Biochemist: The surface this antibody Fv covers is a patch of helices, loops and strand on an MmcQ/YjbR family DNA-binding protein from Alphaproteobacteria. Numbering is sequential along each chain.

The target is MTRDDLNRFCASLPQATHVIQWGGADVYKVGGKVFAIIGMAETGASVTFKASDLAFEILSVAPGLRPAPYMASRGLKWIQHYAAPGLSDDSLREHIEASYGMVLSGLSGRKRAALGL

The starting Fv is VH: QITLKESGPTLVKPTQTLTLTCTFSGFSLSTIGITVSWIRQPPGKALEWLASIWWNGMKLYNPSLKSRLTVTKDTSKNQVVLTMTNMDPVDTATYYCARQYYLYFDYWGQGTLVTVSS VL: DIQMTQSPSSLSTSVGDRVTITCRASQDIYNFLAWYQQKPGKAPKLLIYDASKLQSGVASRFSGSGSGTDFTFTISSLQPEDVATYFCQQVYKLPYTFGQGTKLEIK

Folding the sequences together gives this model.
Amino acid sequence: MTRDDLNRFCASLPQATHVIQWGGADVYKVGGKVFAIIGMAETGASVTFKASDLAFEILSVAPGLRPAPYMASRGLKWIQHYAAPGLSDDSLREHIEASYGMVLSGLSGRKRAALGL
Amino acid sequence: QITLKESGPTLVKPTQTLTLTCTFSGFSLSTIGITVSWIRQPPGKALEWLASIWWNGMKLYNPSLKSRLTVTKDTSKNQVVLTMTNMDPVDTATYYCARQYYLYFDYWGQGTLVTVSS
Amino acid sequence: DIQMTQSPSSLSTSVGDRVTITCRASQDIYNFLAWYQQKPGKAPKLLIYDASKLQSGVASRFSGSGSGTDFTFTISSLQPEDVATYFCQQVYKLPYTFGQGTKLEIK
């Protein structure tokens, strides 16, 4: 997926909001909480997403994936797709949607109700 | 050969409930990145977004109309249904269903004119 | 809600002329903007997405530019079949909102 493809996908999720932060990254949030960070790596677009405990263990050692820089040292379970082979486009979309779902489920019921989610 | 078509009544009396069906072909609402939306256009006025239903089943409504709107889907029938309660003459408009792929409305139905009058 | 303001509301010009229509958003929408063509009695047709990208099957005389709050739609050389209403739409934030349209006519 290109950076433009990633931006359009992340922006298409319900109540997703966008801001440019952290040196020009496209940062996507739901309810004020980050679920995806899109940037550039040497070989193309990079994307960082929240992972479950199991997904984090599996993906952290897969080729083209790594624990997200600065987040792993803080105990946060986020994965960066930064190079090939990484995730296929379909798998990448599924993991981004799962990240969105995990972040959404962590919001208060009042916050979710205010978003209509 | 992606197509969408709106169907339902063309004349509704004030206070009645409008039910419109969008029947589409050439894509599935279960495909990641696909959203189906309802948009209306009063005669001579701007388009107004009403509701959307996402590939994952999430639904959102225009806040100004939220209490009057319900959207549902039947993925096996390739249908999305809009229900709008308490119709009023100001709701007279052409109602469109449209597909969003990732974000933009790339395919539209031809629209159906709904007139609300006593 | 994000308001989309189009200018001009109507425009009459000659075949072969360059047409320019502007759209302004009430807040930063980055490049999350589309342009549509709507002929009388017909559904809108997507021409431009991501502010500047041409939709597949759309003639190259149509183009878009801008980012942030100020956007421009251009027809490089007006053709008879381009008589329509043109409008912008933001897809940055719900509710999605549309410009009121620019009616384009030929003198």

Structural biologist: Every structure and outcome here is a computed view of the interface, with no laboratory measurement behind it.

Biochemist: What comes of Y to E at position 102 of VH, with Y to R at position 96 of VL?

Structural biologist: VH Y102 lies against target R8, F9 and R93, hydrogen-bonding to R93 and, through its backbone, S12. VL Y96 has no consistent contact. The mutant comes out ahead in the prediction and becomes the parent. E102 stays against R8 and F9, trading those hydrogen bonds for a salt bridge to R8, while R96 only grazes target A11. Elsewhere, VH I32, M58 and L103 gain contacts with target E94, L117 and R8, respectively. The bridge plausibly helps, but this pair cannot separate the mutations.

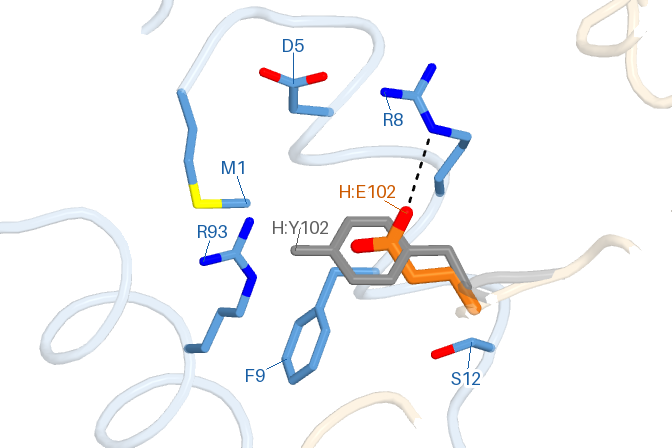
VH Y to E at position 102 near target R8, F9 and R93, with the old side chain gray, the new orange and the target blue. These views use one predicted model apiece and draw its polar contacts as dashes; a bond that most other predictions lack is treated as absent in the text.

Biochemist: And G to D at position 33 with K to Q at position 59, both in VH?

Structural biologist: G33 brushes target F9, and K59 brushes G116. This pair falls far behind in the prediction, with no reliable placement on the target. Aspartate may crowd F9, though either mutation could be responsible.

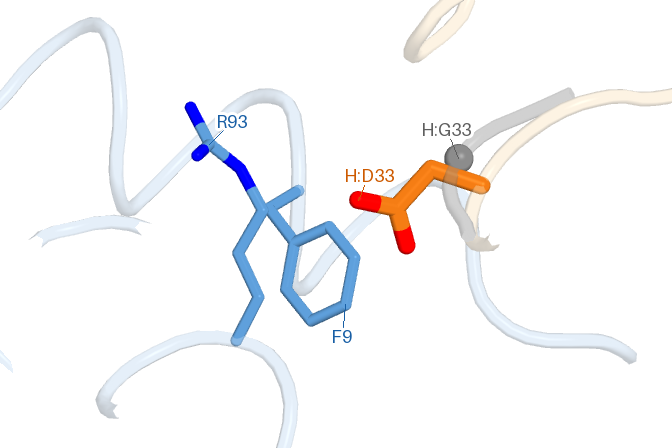
VH G to D at position 33, overlaid on the parent's pose near target F9 and R93.

Biochemist: What about K to E at position 53 of VL?

Structural biologist: K53 forms a salt bridge with target D4 and sits near the positive R8. The prediction puts the mutant far behind, without a dependable pose. Repulsion from D4 probably outweighs any attraction to R8.

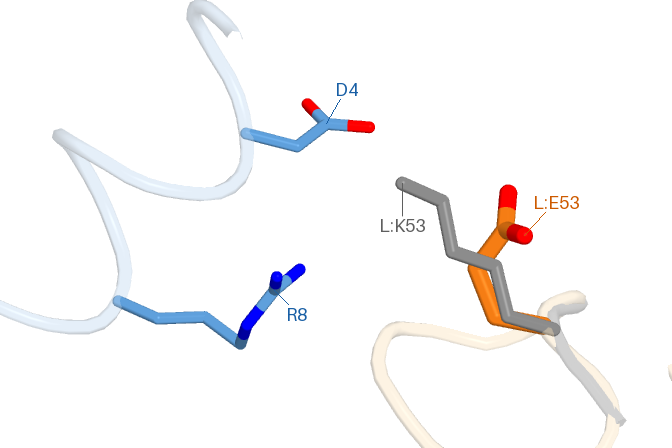
VL K to E at position 53, overlaid on the parent's pose beside target D4 and R8.

Biochemist: How does L to M at position 103 of VH fare?

Structural biologist: L103 rests on target R8, A11 and S12. Methionine comes out far behind, and its predicted placement is uncertain. A longer, more flexible chain may fit this helix surface poorly.

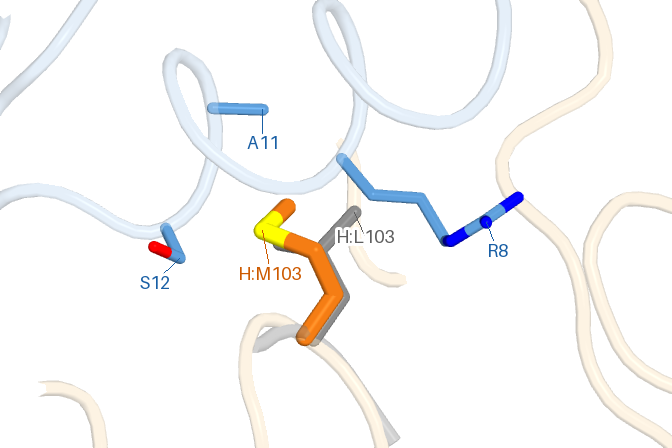
VH L to M at position 103, overlaid on the parent's pose by target R8, A11 and S12.

Biochemist: And M to F at position 58 of VH?

Structural biologist: M58 nestles among target P14, Y100, L104 and L117. The mutant lands far behind in the prediction, with no trustworthy pose. This hydrophobic patch may accommodate a flexible chain better than a rigid ring.

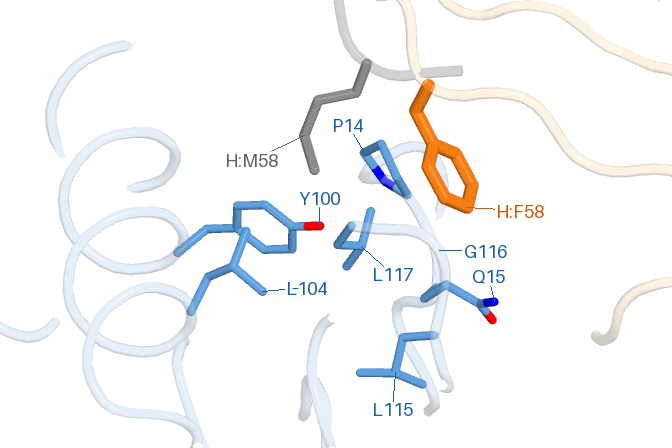
VH M to F at position 58 among target P14, Y100, L104 and L117.

Biochemist: What about L to I at position 103 of VH?

Structural biologist: The leucine touches target R8, A11 and S12. Isoleucine comes out ahead in the prediction, making this the new parent. It touches the same residues, so the contacts don't explain the gain. Its branch near the backbone may suit the helix better than leucine or methionine does.

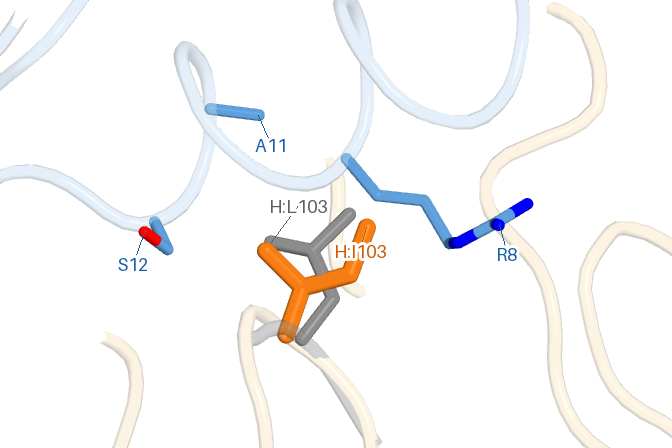
VH L to I at position 103 beside target R8, A11 and S12.

Biochemist: Suppose VH takes K to S at position 59 and L to T at position 60?

Structural biologist: K59 skims target G116, while L60 covers P14, Q15, G116 and L117. The prediction leaves this mutant far behind. S59 still skims G116, but T60 reaches only Q15. VL Y49 gains contact with target R8, yet VH I32 loses R93, VH N56 loses its hydrogen bond to E97, and VL F32 loses A11. Reduced hydrophobic coverage is a likely cause, though neither mutation is isolated.

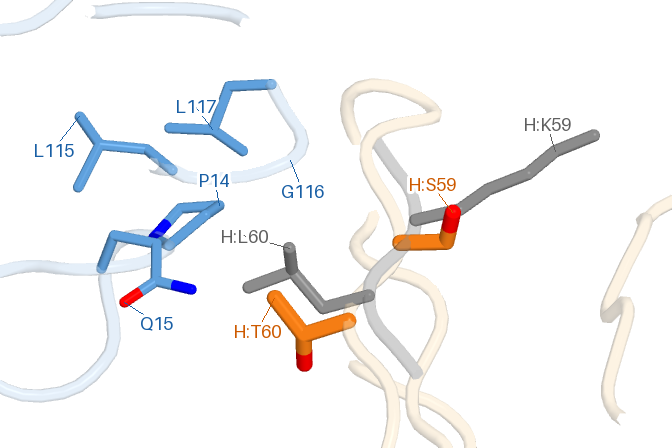
VH K to S at position 59 and L to T at position 60, near target P14, Q15, G116 and L117.

Biochemist: And E to Y at position 102 with I to L at position 103, in VH?

Structural biologist: E102 bridges to target R8 and touches F9; I103 meets R8, A11 and S12. The mutant comes out far behind in the prediction. It sits differently, with Y102 against target E94 and H95, and L103 grazing A55 and H95. The parent's pair may help hold the Fv over R8.

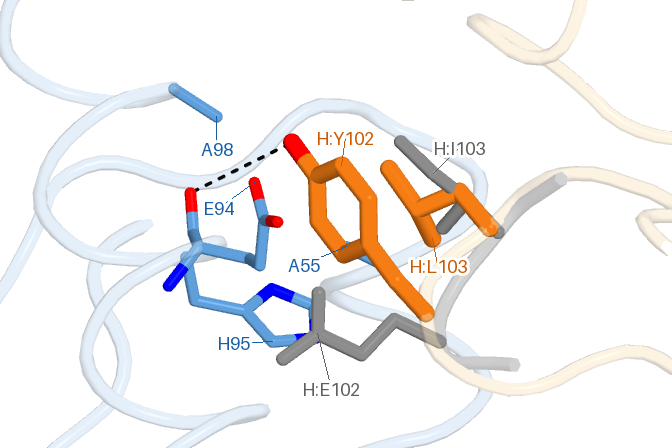
VH E to Y at position 102 and I to L at position 103, with the parent overlaid on the mutant's pose near target A55, E94 and H95.

Biochemist: What does D to N at position 50 of VL do?

Structural biologist: D50 makes a salt bridge with target R8, close to the negative D4. Asparagine drops far behind in the prediction, with no settled pose. Since the shape hardly changes, attraction to R8 probably matters more than repulsion from D4.

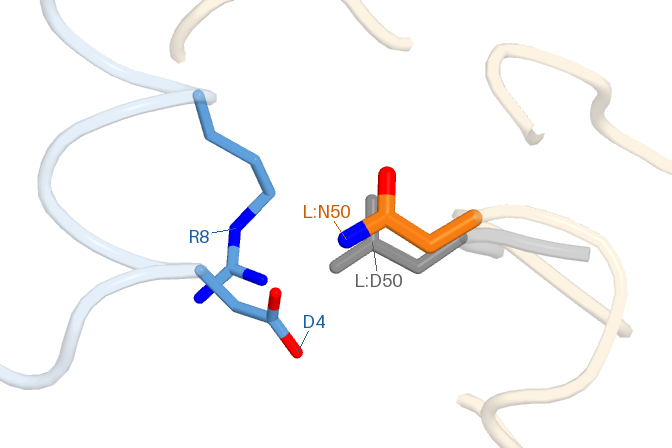
VL D to N at position 50, overlaid on the parent's pose beside target D4 and R8.

Biochemist: How about E to N at position 102 of VH, with Y to F at position 92 of VL?

Structural biologist: E102 pairs with target R8, and Y92 lies on H18 and hydrogen-bonds to it. This mutant is far behind, lacking a reliable predicted placement. Losing the charge, the hydroxyl or both could explain it.

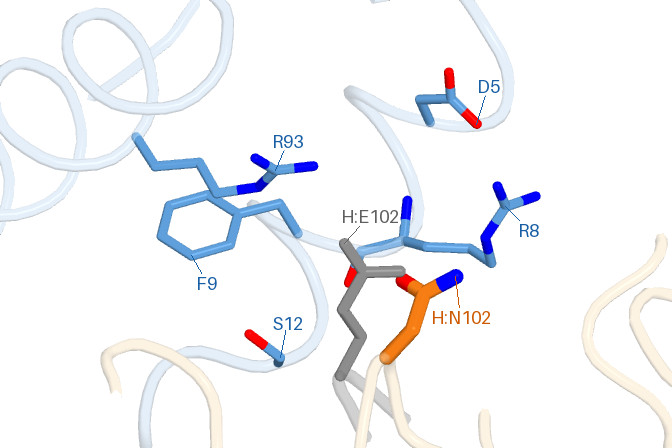
VH E to N at position 102, overlaid on the parent's pose near target R8 and F9.

Biochemist: And F to W at position 32 of VL?

Structural biologist: F32 touches target N7 and A11. The two come out about level in the prediction, so the parent stays. W32 keeps A11 and exchanges N7 for H18 and Y28, suggesting room for a larger ring without clear benefit.

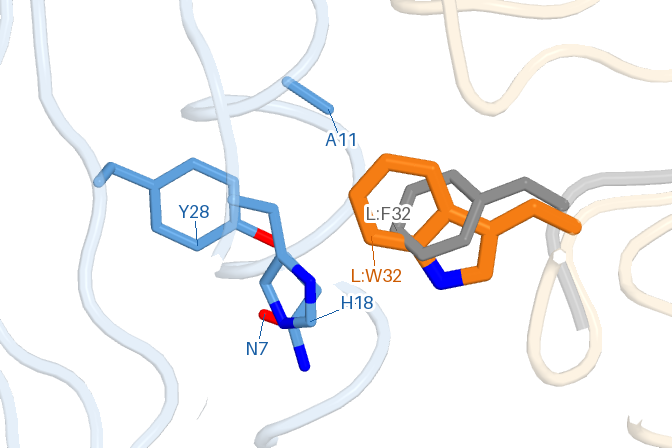
VL F to W at position 32 among target N7, A11, H18 and Y28.

Biochemist: What about E to D at position 102 of VH?

Structural biologist: E102 lies along target F9 and bridges to R8. Aspartate comes out far behind in the prediction, with no convincing pose. It keeps the charge, so the shorter reach is the likely problem.

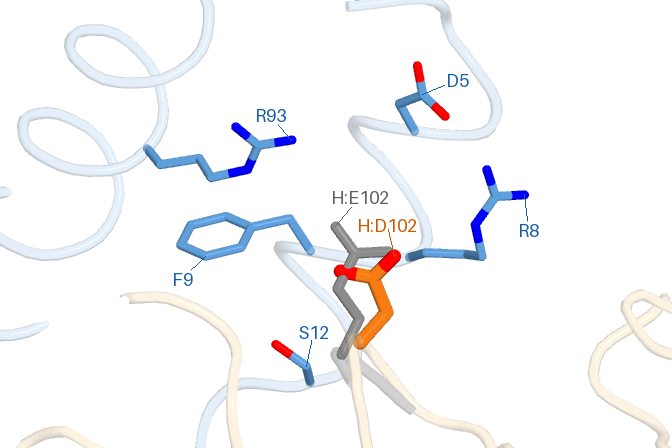
VH E to D at position 102 near target D5, R8 and F9.

Biochemist: And E to Y at position 102 of VH, with K to Y at position 53 of VL?

Structural biologist: E102 pairs with target R8, and K53 with D4. The prediction ranks the mutant far behind and cannot place it reliably. Neutral tyrosines presumably cannot replace those salt bridges.

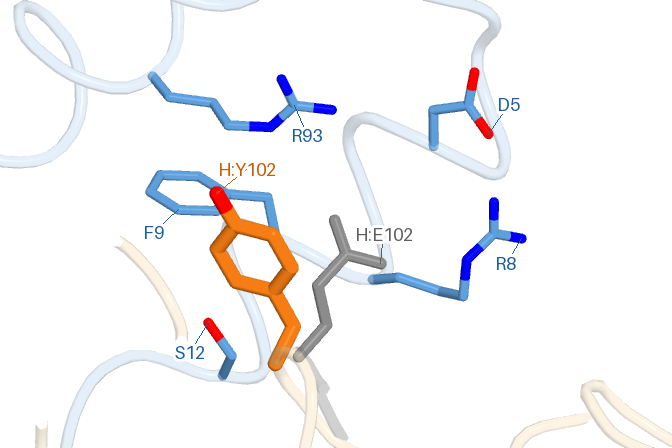
VH E to Y at position 102, overlaid on the parent's pose near target R8, F9 and R93.

Biochemist: What if E to L at position 102 of VH accompanies K to Y at position 53 of VL?

Structural biologist: The old residues again bridge to target R8 and D4. This mutant also falls far behind, its predicted pose uncertain. Hydrophobic bulk seems a poor substitute for the charges, though each mutation's share is unknown.

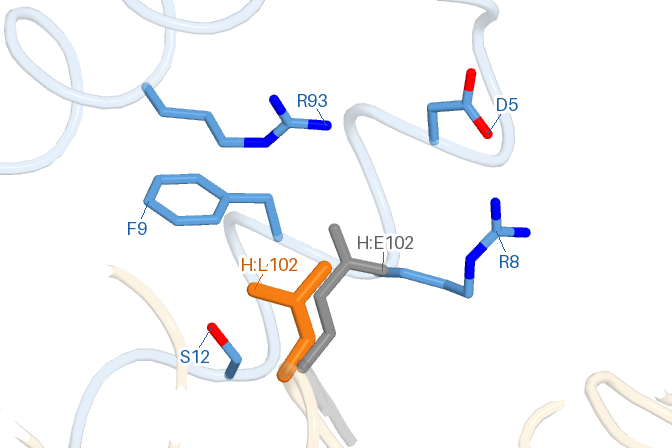
VH E to L at position 102, overlaid on the parent's pose near target R8 and F9.

Biochemist: And E to Y at position 102 of VH alone?

Structural biologist: E102 touches target F9 and pairs with R8. Tyrosine comes out far behind in the prediction. It still touches both and hydrogen-bonds to target R93, but the salt bridge disappears, as does a hydrogen bond from VL Y92 to target H18. This isolates glutamate's value in the parent, probably through that bridge.

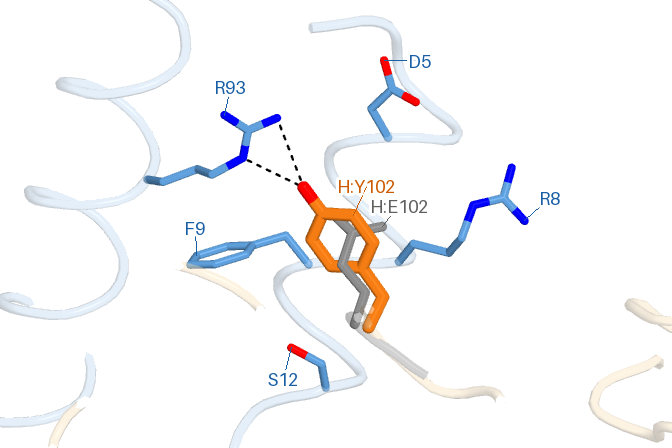
VH E to Y at position 102 beside target R8, F9 and R93.

Biochemist: How does E to S at position 102 of VH fare?

Structural biologist: Glutamate reaches target R8 and F9. Serine ends up far behind in the prediction, with no dependable placement, probably because it offers neither charge nor length.

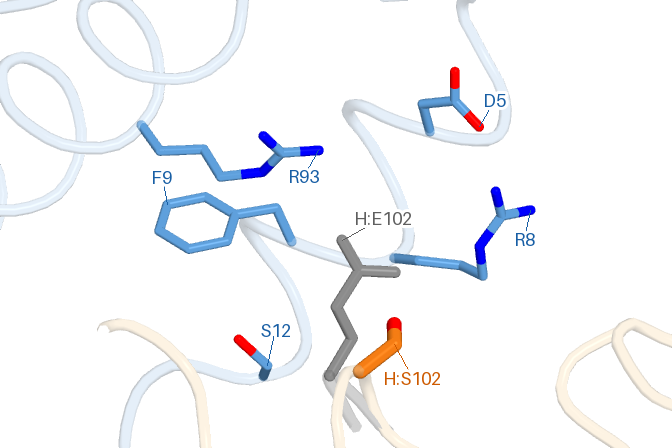
VH E to S at position 102, overlaid on the parent's pose near target R8 and F9.

Biochemist: Which design is best overall?

Structural biologist: The parent carrying VH E102, VH I103 and VL R96. It comes out far ahead of the start, with a confidently predicted interface.

Its sequence is VH: QITLKESGPTLVKPTQTLTLTCTFSGFSLSTIGITVSWIRQPPGKALEWLASIWWNGMKLYNPSLKSRLTVTKDTSKNQVVLTMTNMDPVDTATYYCARQYEIYFDYWGQGTLVTVSS VL: DIQMTQSPSSLSTSVGDRVTITCRASQDIYNFLAWYQQKPGKAPKLLIYDASKLQSGVASRFSGSGSGTDFTFTISSLQPEDVATYFCQQVYKLPRTFGQGTKLEIK

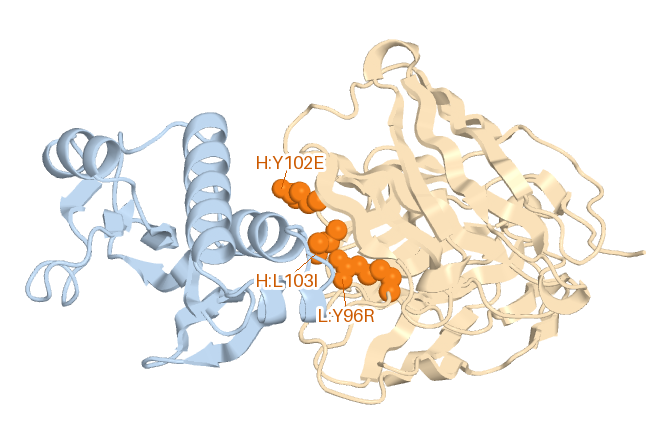
The whole final complex, with the target pale blue, the binder pale orange and side chains that differ from the start as orange spheres.

Biochemist: So what does this target want from a binder?

Structural biologist: The predictions favor matched charges: glutamate at VH 102 and aspartate at VL 50 around target R8, and lysine at VL 53 facing D4. They favor isoleucine at VH 103 against the helix, with methionine at VH 58 and probably leucine at VH 60 over target P14 and L117. VL 32 accepts phenylalanine or tryptophan. VH W54 and W55 and VL Y92 add modelled packing and hydrogen bonds, though none is varied alone.

The predictions argue against shortening or neutralizing VH 102, neutralizing VL 50, reversing the charge at VL 53, and putting methionine at VH 103 or phenylalanine at VH 58.